# A nanobody against an acyl-CoA thioester hydrolase

Target, acyl-CoA thioester hydrolase: MFKTTVTPRFGDVDGLKHVNNIVPAIWFEQARNPLFEIFVPDFDLSYEKWNLIMVRTEFDFVGQMYLGMDVEIRSYISKIGNSSFTMYQEAWQNGKLAVKGKAVAVHYDFVNQKSVPIPDSIREKLMEHFIEGID

Starting nanobody: QVQLVESGGGSVQAGGSLRLSCAASGYTYGIVAMAWFRQAPGKGDERVAVISSTSGRTNYADSVKGRFTISQDNAKNTVYLQMNSLKPEDTALYYCASLSPQLLKPPEINWGQGTQVTVSS

Folding the sequences together gives this model.
Amino acid sequence: MFKTTVTPRFGDVDGLKHVNNIVPAIWFEQARNPLFEIFVPDFDLSYEKWNLIMVRTEFDFVGQMYLGMDVEIRSYISKIGNSSFTMYQEAWQNGKLAVKGKAVAVHYDFVNQKSVPIPDSIREKLMEHFIEGID
Amino acid sequence: QVQLVESGGGSVQAGGSLRLSCAASGYTYGIVAMAWFRQAPGKGDERVAVISSTSGRTNYADSVKGRFTISQDNAKNTVYLQMNSLKPEDTALYYCASLSPQLLKPPEINWGQGTQVTVSS
Repeated sequence: MFKTTVTPRFGDVDGLKHVNNIVPAIWFEQARNPLFEIFVPDFDLSYEKWNLIMVRTEFDFVGQMYLGMDVEIRSYISKIGNSSFTMYQEAWQNGKLAVKGKAVAVHYDFVNQKSVPIPDSIREKLMEHFIEGID
Repeated sequence: QVQLVESGGGSVQAGGSLRLSCAASGYTYGIVAMAWFRQAPGKGDERVAVISSTSGRTNYADSVKGRFTISQDNAKNTVYLQMNSLKPEDTALYYCASLSPQLLKPPEINWGQGTQVTVSS
């Protein structure tokens, strides 16, 4: 499991002083960086070496978040398929779960434009962050 | 959507030092890495240094190892290139880049316009 701490900014809240629903999507995107580094350890900027494509994101908003308190993002792997995997993320503030998120990524060959199997060595690293019981 | 602005270029004698800055603005939350590239007259682009935005892990071209250092200030969304022991061969347009993953597309690479570095013998 990876942890990322974010601090809500004044621009992140609406007129009701709640964090806007789009803001957790931004935080979850940033919190996925350690997982992408498993696949692209050098962050090579060539298209030949980049090998992930994002295909789905979804969110469940189960509580409100506010200014003045940090938010902890918890990031896990919840499913590993042949060529795809699901990242599961939670946003916590003041000990309360506020947002759940899922994101699906595909191991992808951009040169040949097709999905490819996740290598066993990468699969082992993903399993280090695995969480069971997520639908 | 990400704008990159470089600064700190100029002219310096061989053996000297310069520090380049690259300030990122706009949608910076998706940036996973930042890099410095250079283009010397009559030559192709060379990736000089890269830094992971999350881990801070770095990588350097062999031509600059031990002389150049990439660093970042996440609070200011800024990366730096400290260039020491400069050689005439380091003369180039230096520009920064950011890497952002995208939905259903190859990663977005955003480029700055560059800052000129000239090293006199």

The site spans a target helix carrying Ile26 to Glu37, the loop from Val40 to Trp50, and strand residues Ile53 and Met54, with Phe110 nearby. Numbering is sequential along each chain, not by antibody convention, and all mutations are in the nanobody. Every structure and outcome here is a model's prediction, with no binding measured.

## The three binding loops

The starting design, our initial lead, has no reliable placement on the target. The first mutant changes serine 52 to asparagine in CDR2 and glutamine 102 to isoleucine in CDR3. It is level with the start by the score, and its placement remains uncertain.

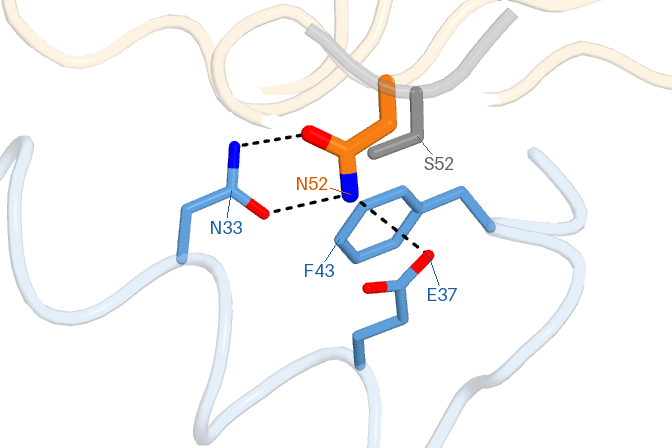
Serine 52 to asparagine near target Asn33, Glu37 and Phe43, with the old side chain gray, the new orange and target residues blue. Only one of the repeated predictions is pictured each time, with dashes for its possible hydrogen bonds; the text goes by what most predictions agree on, which may be fewer bonds.

Also from the start come valine 32 to phenylalanine in CDR1 and leucine 103 to asparagine in CDR3. This mutant outperforms in silico and becomes the current lead. Phe32 lies against target Asn33, Phe36, Glu37, Phe43 and Trp50, while Asn103 only grazes target Met54. The ring plausibly anchors the nanobody among these aromatics, although the paired mutations cannot be credited separately.

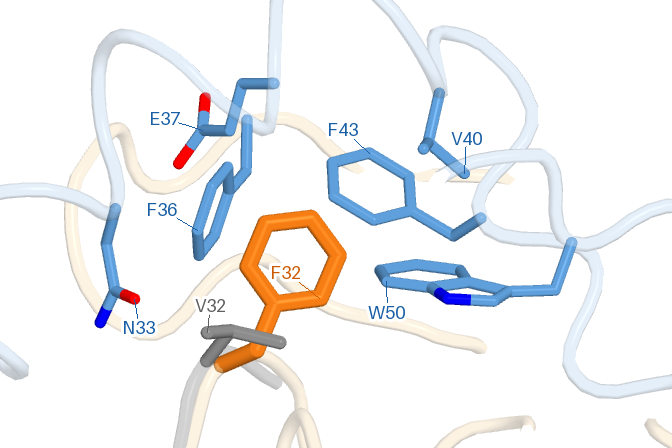
Valine 32 to phenylalanine, with target Asn33, Phe36, Glu37, Phe43 and Trp50.

Serine 52 to valine replaces a side chain that hydrogen-bonds to target Glu37 and contacts Phe43. The score is essentially unchanged. Val52 rests against Glu37 without that bond, suggesting that the hydroxyl brings little net benefit.

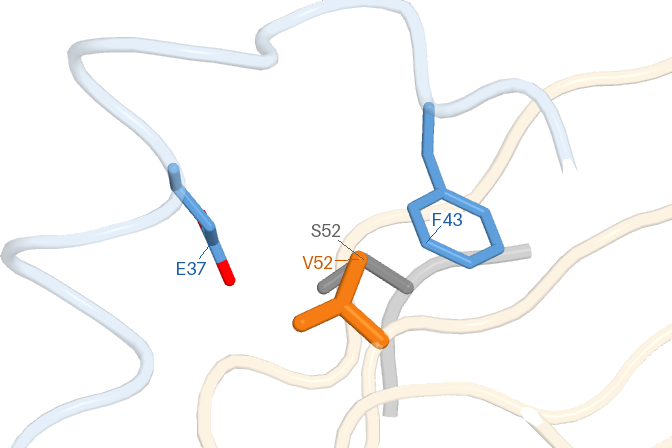
Serine 52 to valine, with target Glu37 and Phe43.

## The helix and strand edges

The next mutant combines tyrosine 29 to valine with glutamine 102 to lysine. The tyrosine contacts target Ile26 and hydrogen-bonds to Arg9; the glutamine skims Met54. In silico, it ties with the current lead. Both new side chains make only faint contact, but new bonds from the backbones of binder Gly30 and Asn103 to the target helix may offset the loss.

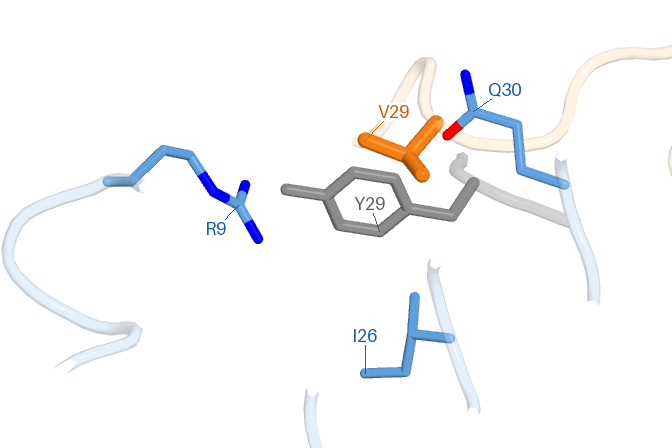
Tyrosine 29 to valine, with target Arg9, Ile26 and Gln30.

Lysine 105 to methionine alters a CDR3 residue that brushes target Ile53 and Phe110. Performance in silico is similar. Methionine settles against Ile53, but binder Phe32 loses target Trp50, perhaps cancelling any gain.

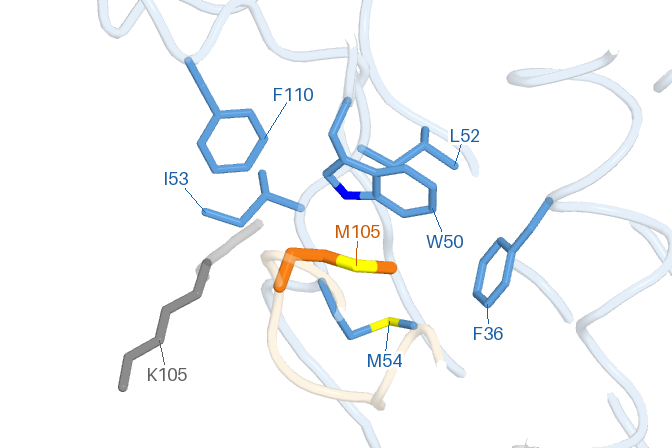
Lysine 105 to methionine, with target Trp50, Ile53, Met54 and Phe110.

## Around the target's Phe43

Tyrosine 27 to leucine is paired with arginine 57 to serine. In CDR1, the tyrosine contacts target Ile26 and hydrogen-bonds to Glu29; in CDR2, the arginine bonds to the backbone of target Pro41 and lies on Phe43. The mutant is inferior by the score. It has no dependable placement, and either substitution could be responsible.

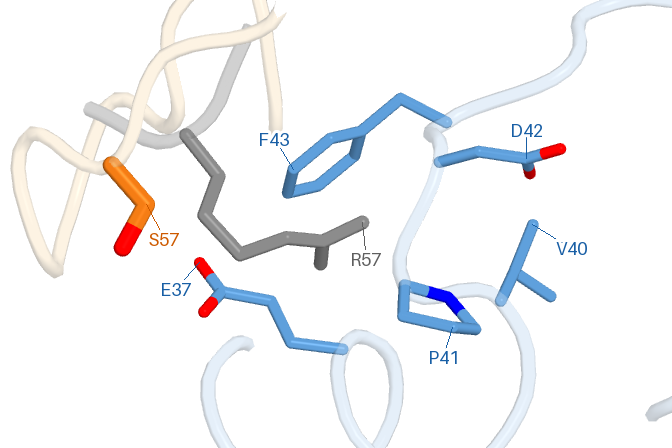
Arginine 57 to serine, with target Glu37, Pro41 and Phe43.

Arginine 57 to leucine alters those same Pro41 and Phe43 contacts alone. It performs comparably to the current lead. Leucine keeps only the contact with target Phe43, so nonpolar packing appears sufficient in this background.

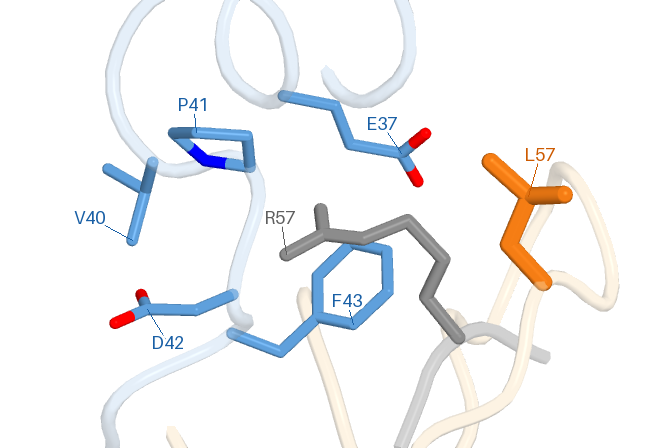
Arginine 57 to leucine, with target Glu37, Pro41 and Phe43.

Phenylalanine 32 to leucine, within the target's aromatic cluster, comes with leucine 99 to phenylalanine, a CDR3 position against target Leu45. The pair underperforms in silico. Phe99 still meets Leu45, but Leu32 retains only target Asn33 and Trp50, probably leaving the cluster poorly filled.

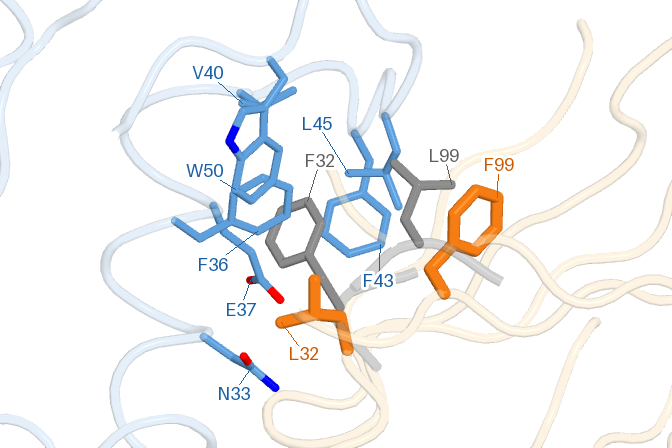
Phenylalanine 32 to leucine and leucine 99 to phenylalanine, with target Phe36, Phe43, Leu45 and Trp50.

Phenylalanine 32 to leucine is then made alone, replacing the ring that meets target Phe36, Phe43 and Trp50. By the score it is far inferior, and the model can no longer place it reliably. Hydrophobicity alone seems insufficient here, and Phe99 may have partly compensated in the double mutant.

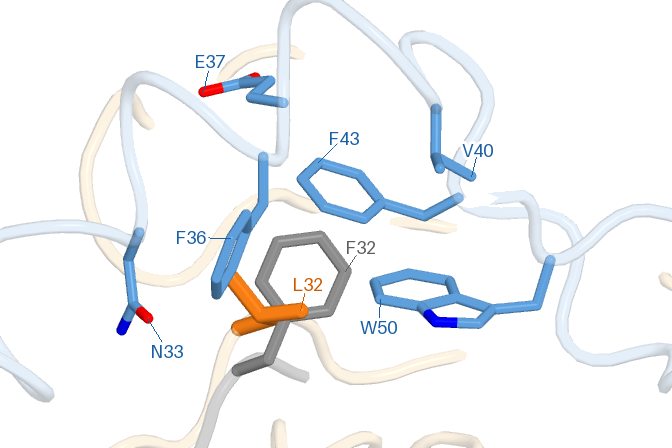
Phenylalanine 32 to leucine, with target Asn33, Phe36, Phe43 and Trp50.

Serine 52 to glycine removes the side chain touching target Glu37 and Phe43. This mutant outperforms by a wide margin in silico and becomes the current lead. Glycine makes little contact itself, but binder Phe32 now reaches target Val40, and binder Arg57 forms a salt bridge with Glu37. The vacated space, or added backbone freedom, probably lets these neighbors seat better than serine or valine allows.

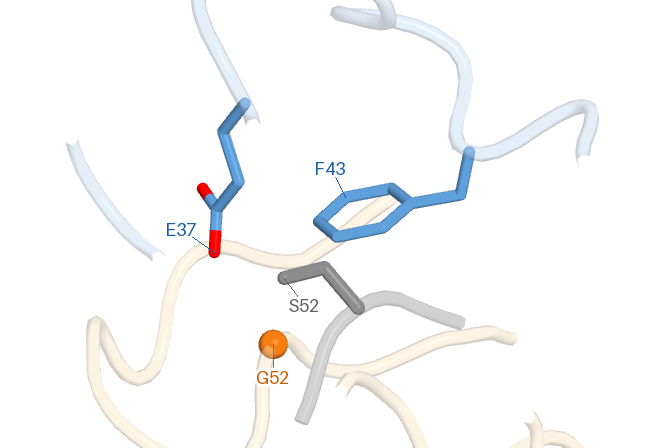
Serine 52 to glycine, with target Glu37 and Phe43.

## The aromatic cluster and its rim

Lysine 105 to arginine exchanges positive side chains at a position just grazing target Phe110. The score hardly moves. Arginine is equally peripheral, consistent with the tolerance for methionine here.

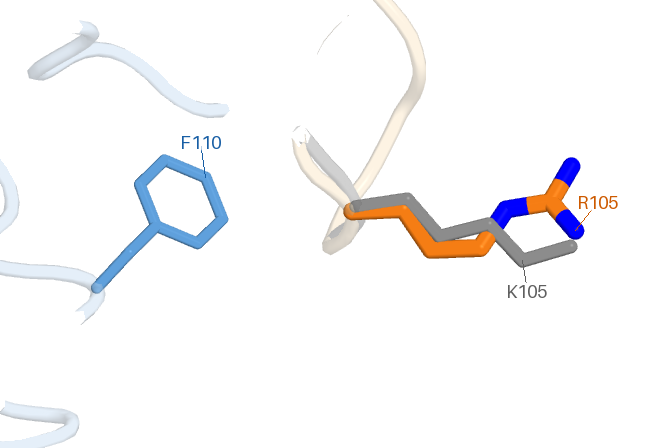
Lysine 105 to arginine, with target Phe110.

Arginine 57 to phenylalanine replaces a residue that now pairs with target Glu37, bonds to the Pro41 backbone and lies against Pro41 and Phe43. The result is inferior by the score. The ring keeps only Phe43, and binder Phe32 loses target Val40 and Leu45. The charge probably matters more now than when leucine was tolerated, before the salt bridge formed.

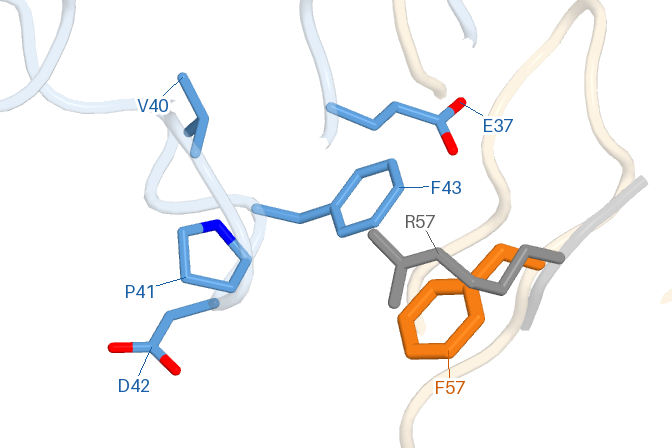
Arginine 57 to phenylalanine, with target Glu37, Pro41 and Phe43.

Phenylalanine 32 to isoleucine changes a contact surface stretching from target Asn33 to Val40, Leu45 and Trp50. It underperforms in silico. Isoleucine holds only Asn33; like leucine, it apparently lacks the reach and flat face to engage the surrounding rings.

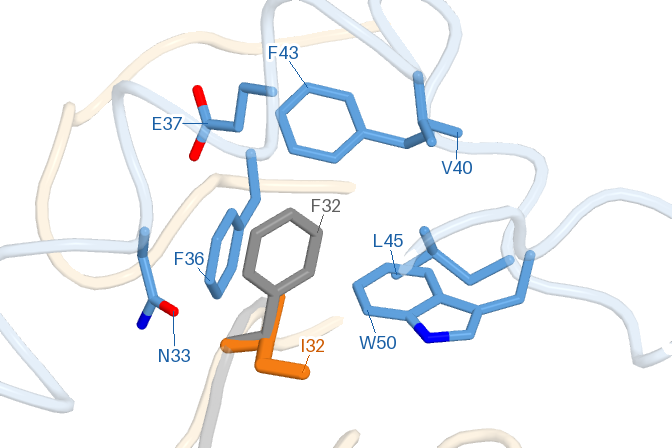
Phenylalanine 32 to isoleucine, with target Asn33, Phe36, Phe43 and Trp50.

Leucine 104 to alanine shortens a CDR3 side chain resting on target Ile53. Superior by the score, this mutant becomes the current lead. Ala104 makes a backbone-to-backbone hydrogen bond with target Met54, while binder Leu99 gains target Trp50 and binder Pro101 gains target Phe36. Less bulk likely lets the loop approach the strand.

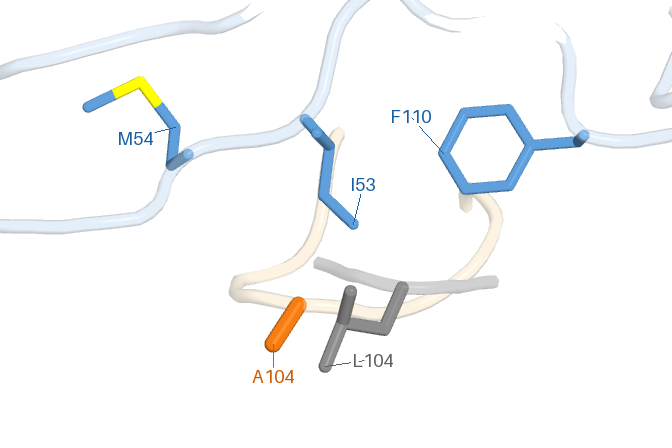
Leucine 104 to alanine, with target Ile53, Met54 and Phe110.

Tyrosine 27 to tryptophan accompanies valine 50 to leucine in CDR2. The tyrosine hydrogen-bonds to target Glu29, and the valine contacts target Phe43. The mutant underperforms badly in silico. Trp27 trades the Glu29 bond for contact with Ile26, and Leu50 stays on Phe43. The CDR3 contacts just gained disappear, suggesting that one or both larger side chains shift the nanobody.

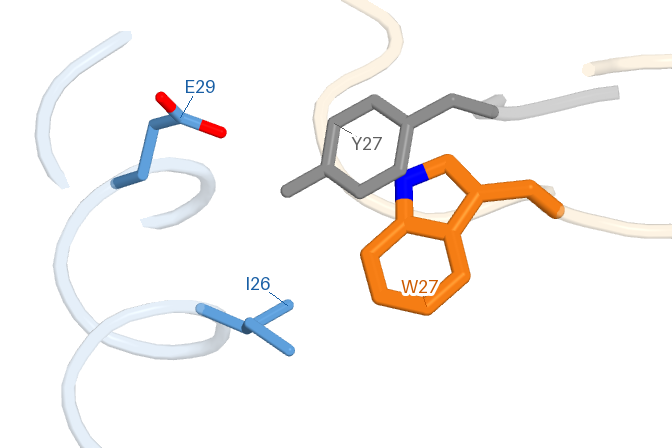
Tyrosine 27 to tryptophan, with target Ile26 and Glu29.

## The complete interface

The best design carries Phe32, Gly52, Asn103 and Ala104. It is far superior to the start by the score and has a confidently predicted interface.

Final nanobody: QVQLVESGGGSVQAGGSLRLSCAASGYTYGIFAMAWFRQAPGKGDERVAVIGSTSGRTNYADSVKGRFTISQDNAKNTVYLQMNSLKPEDTALYYCASLSPQNAKPPEINWGQGTQVTVSS

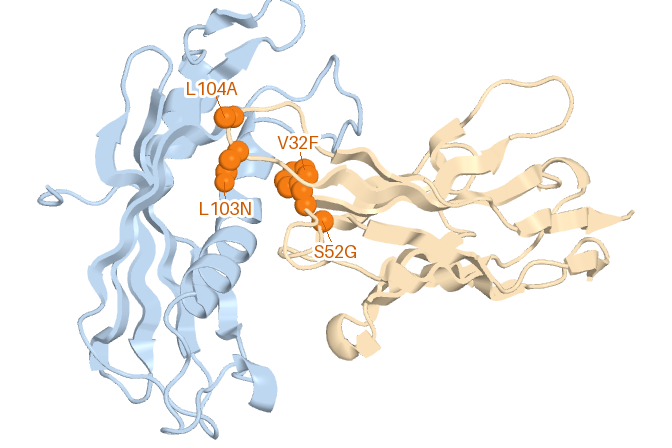
The final complex, with the target pale blue, the nanobody pale orange and side chains that differ from the start as orange spheres.

The predictions favor an aromatic ring at binder position 32, set among target Phe36, Phe43 and Trp50, with binder Leu99, Pro101 and Pro107 adding nonpolar cover on Trp50. They favor glycine at binder position 52 and alanine at 104, apparently making room for binder Arg57 to pair with target Glu37 and for the CDR3 backbone to bond with target Met54. Binder Tyr27 supplies a hydrogen bond to target Glu29, though it was never tested alone, while position 105 is permissive. The predictions argue against branched aliphatic residues at binder position 32, phenylalanine in place of the salt-bridged Arg57, and enlarging positions 27 and 50 together.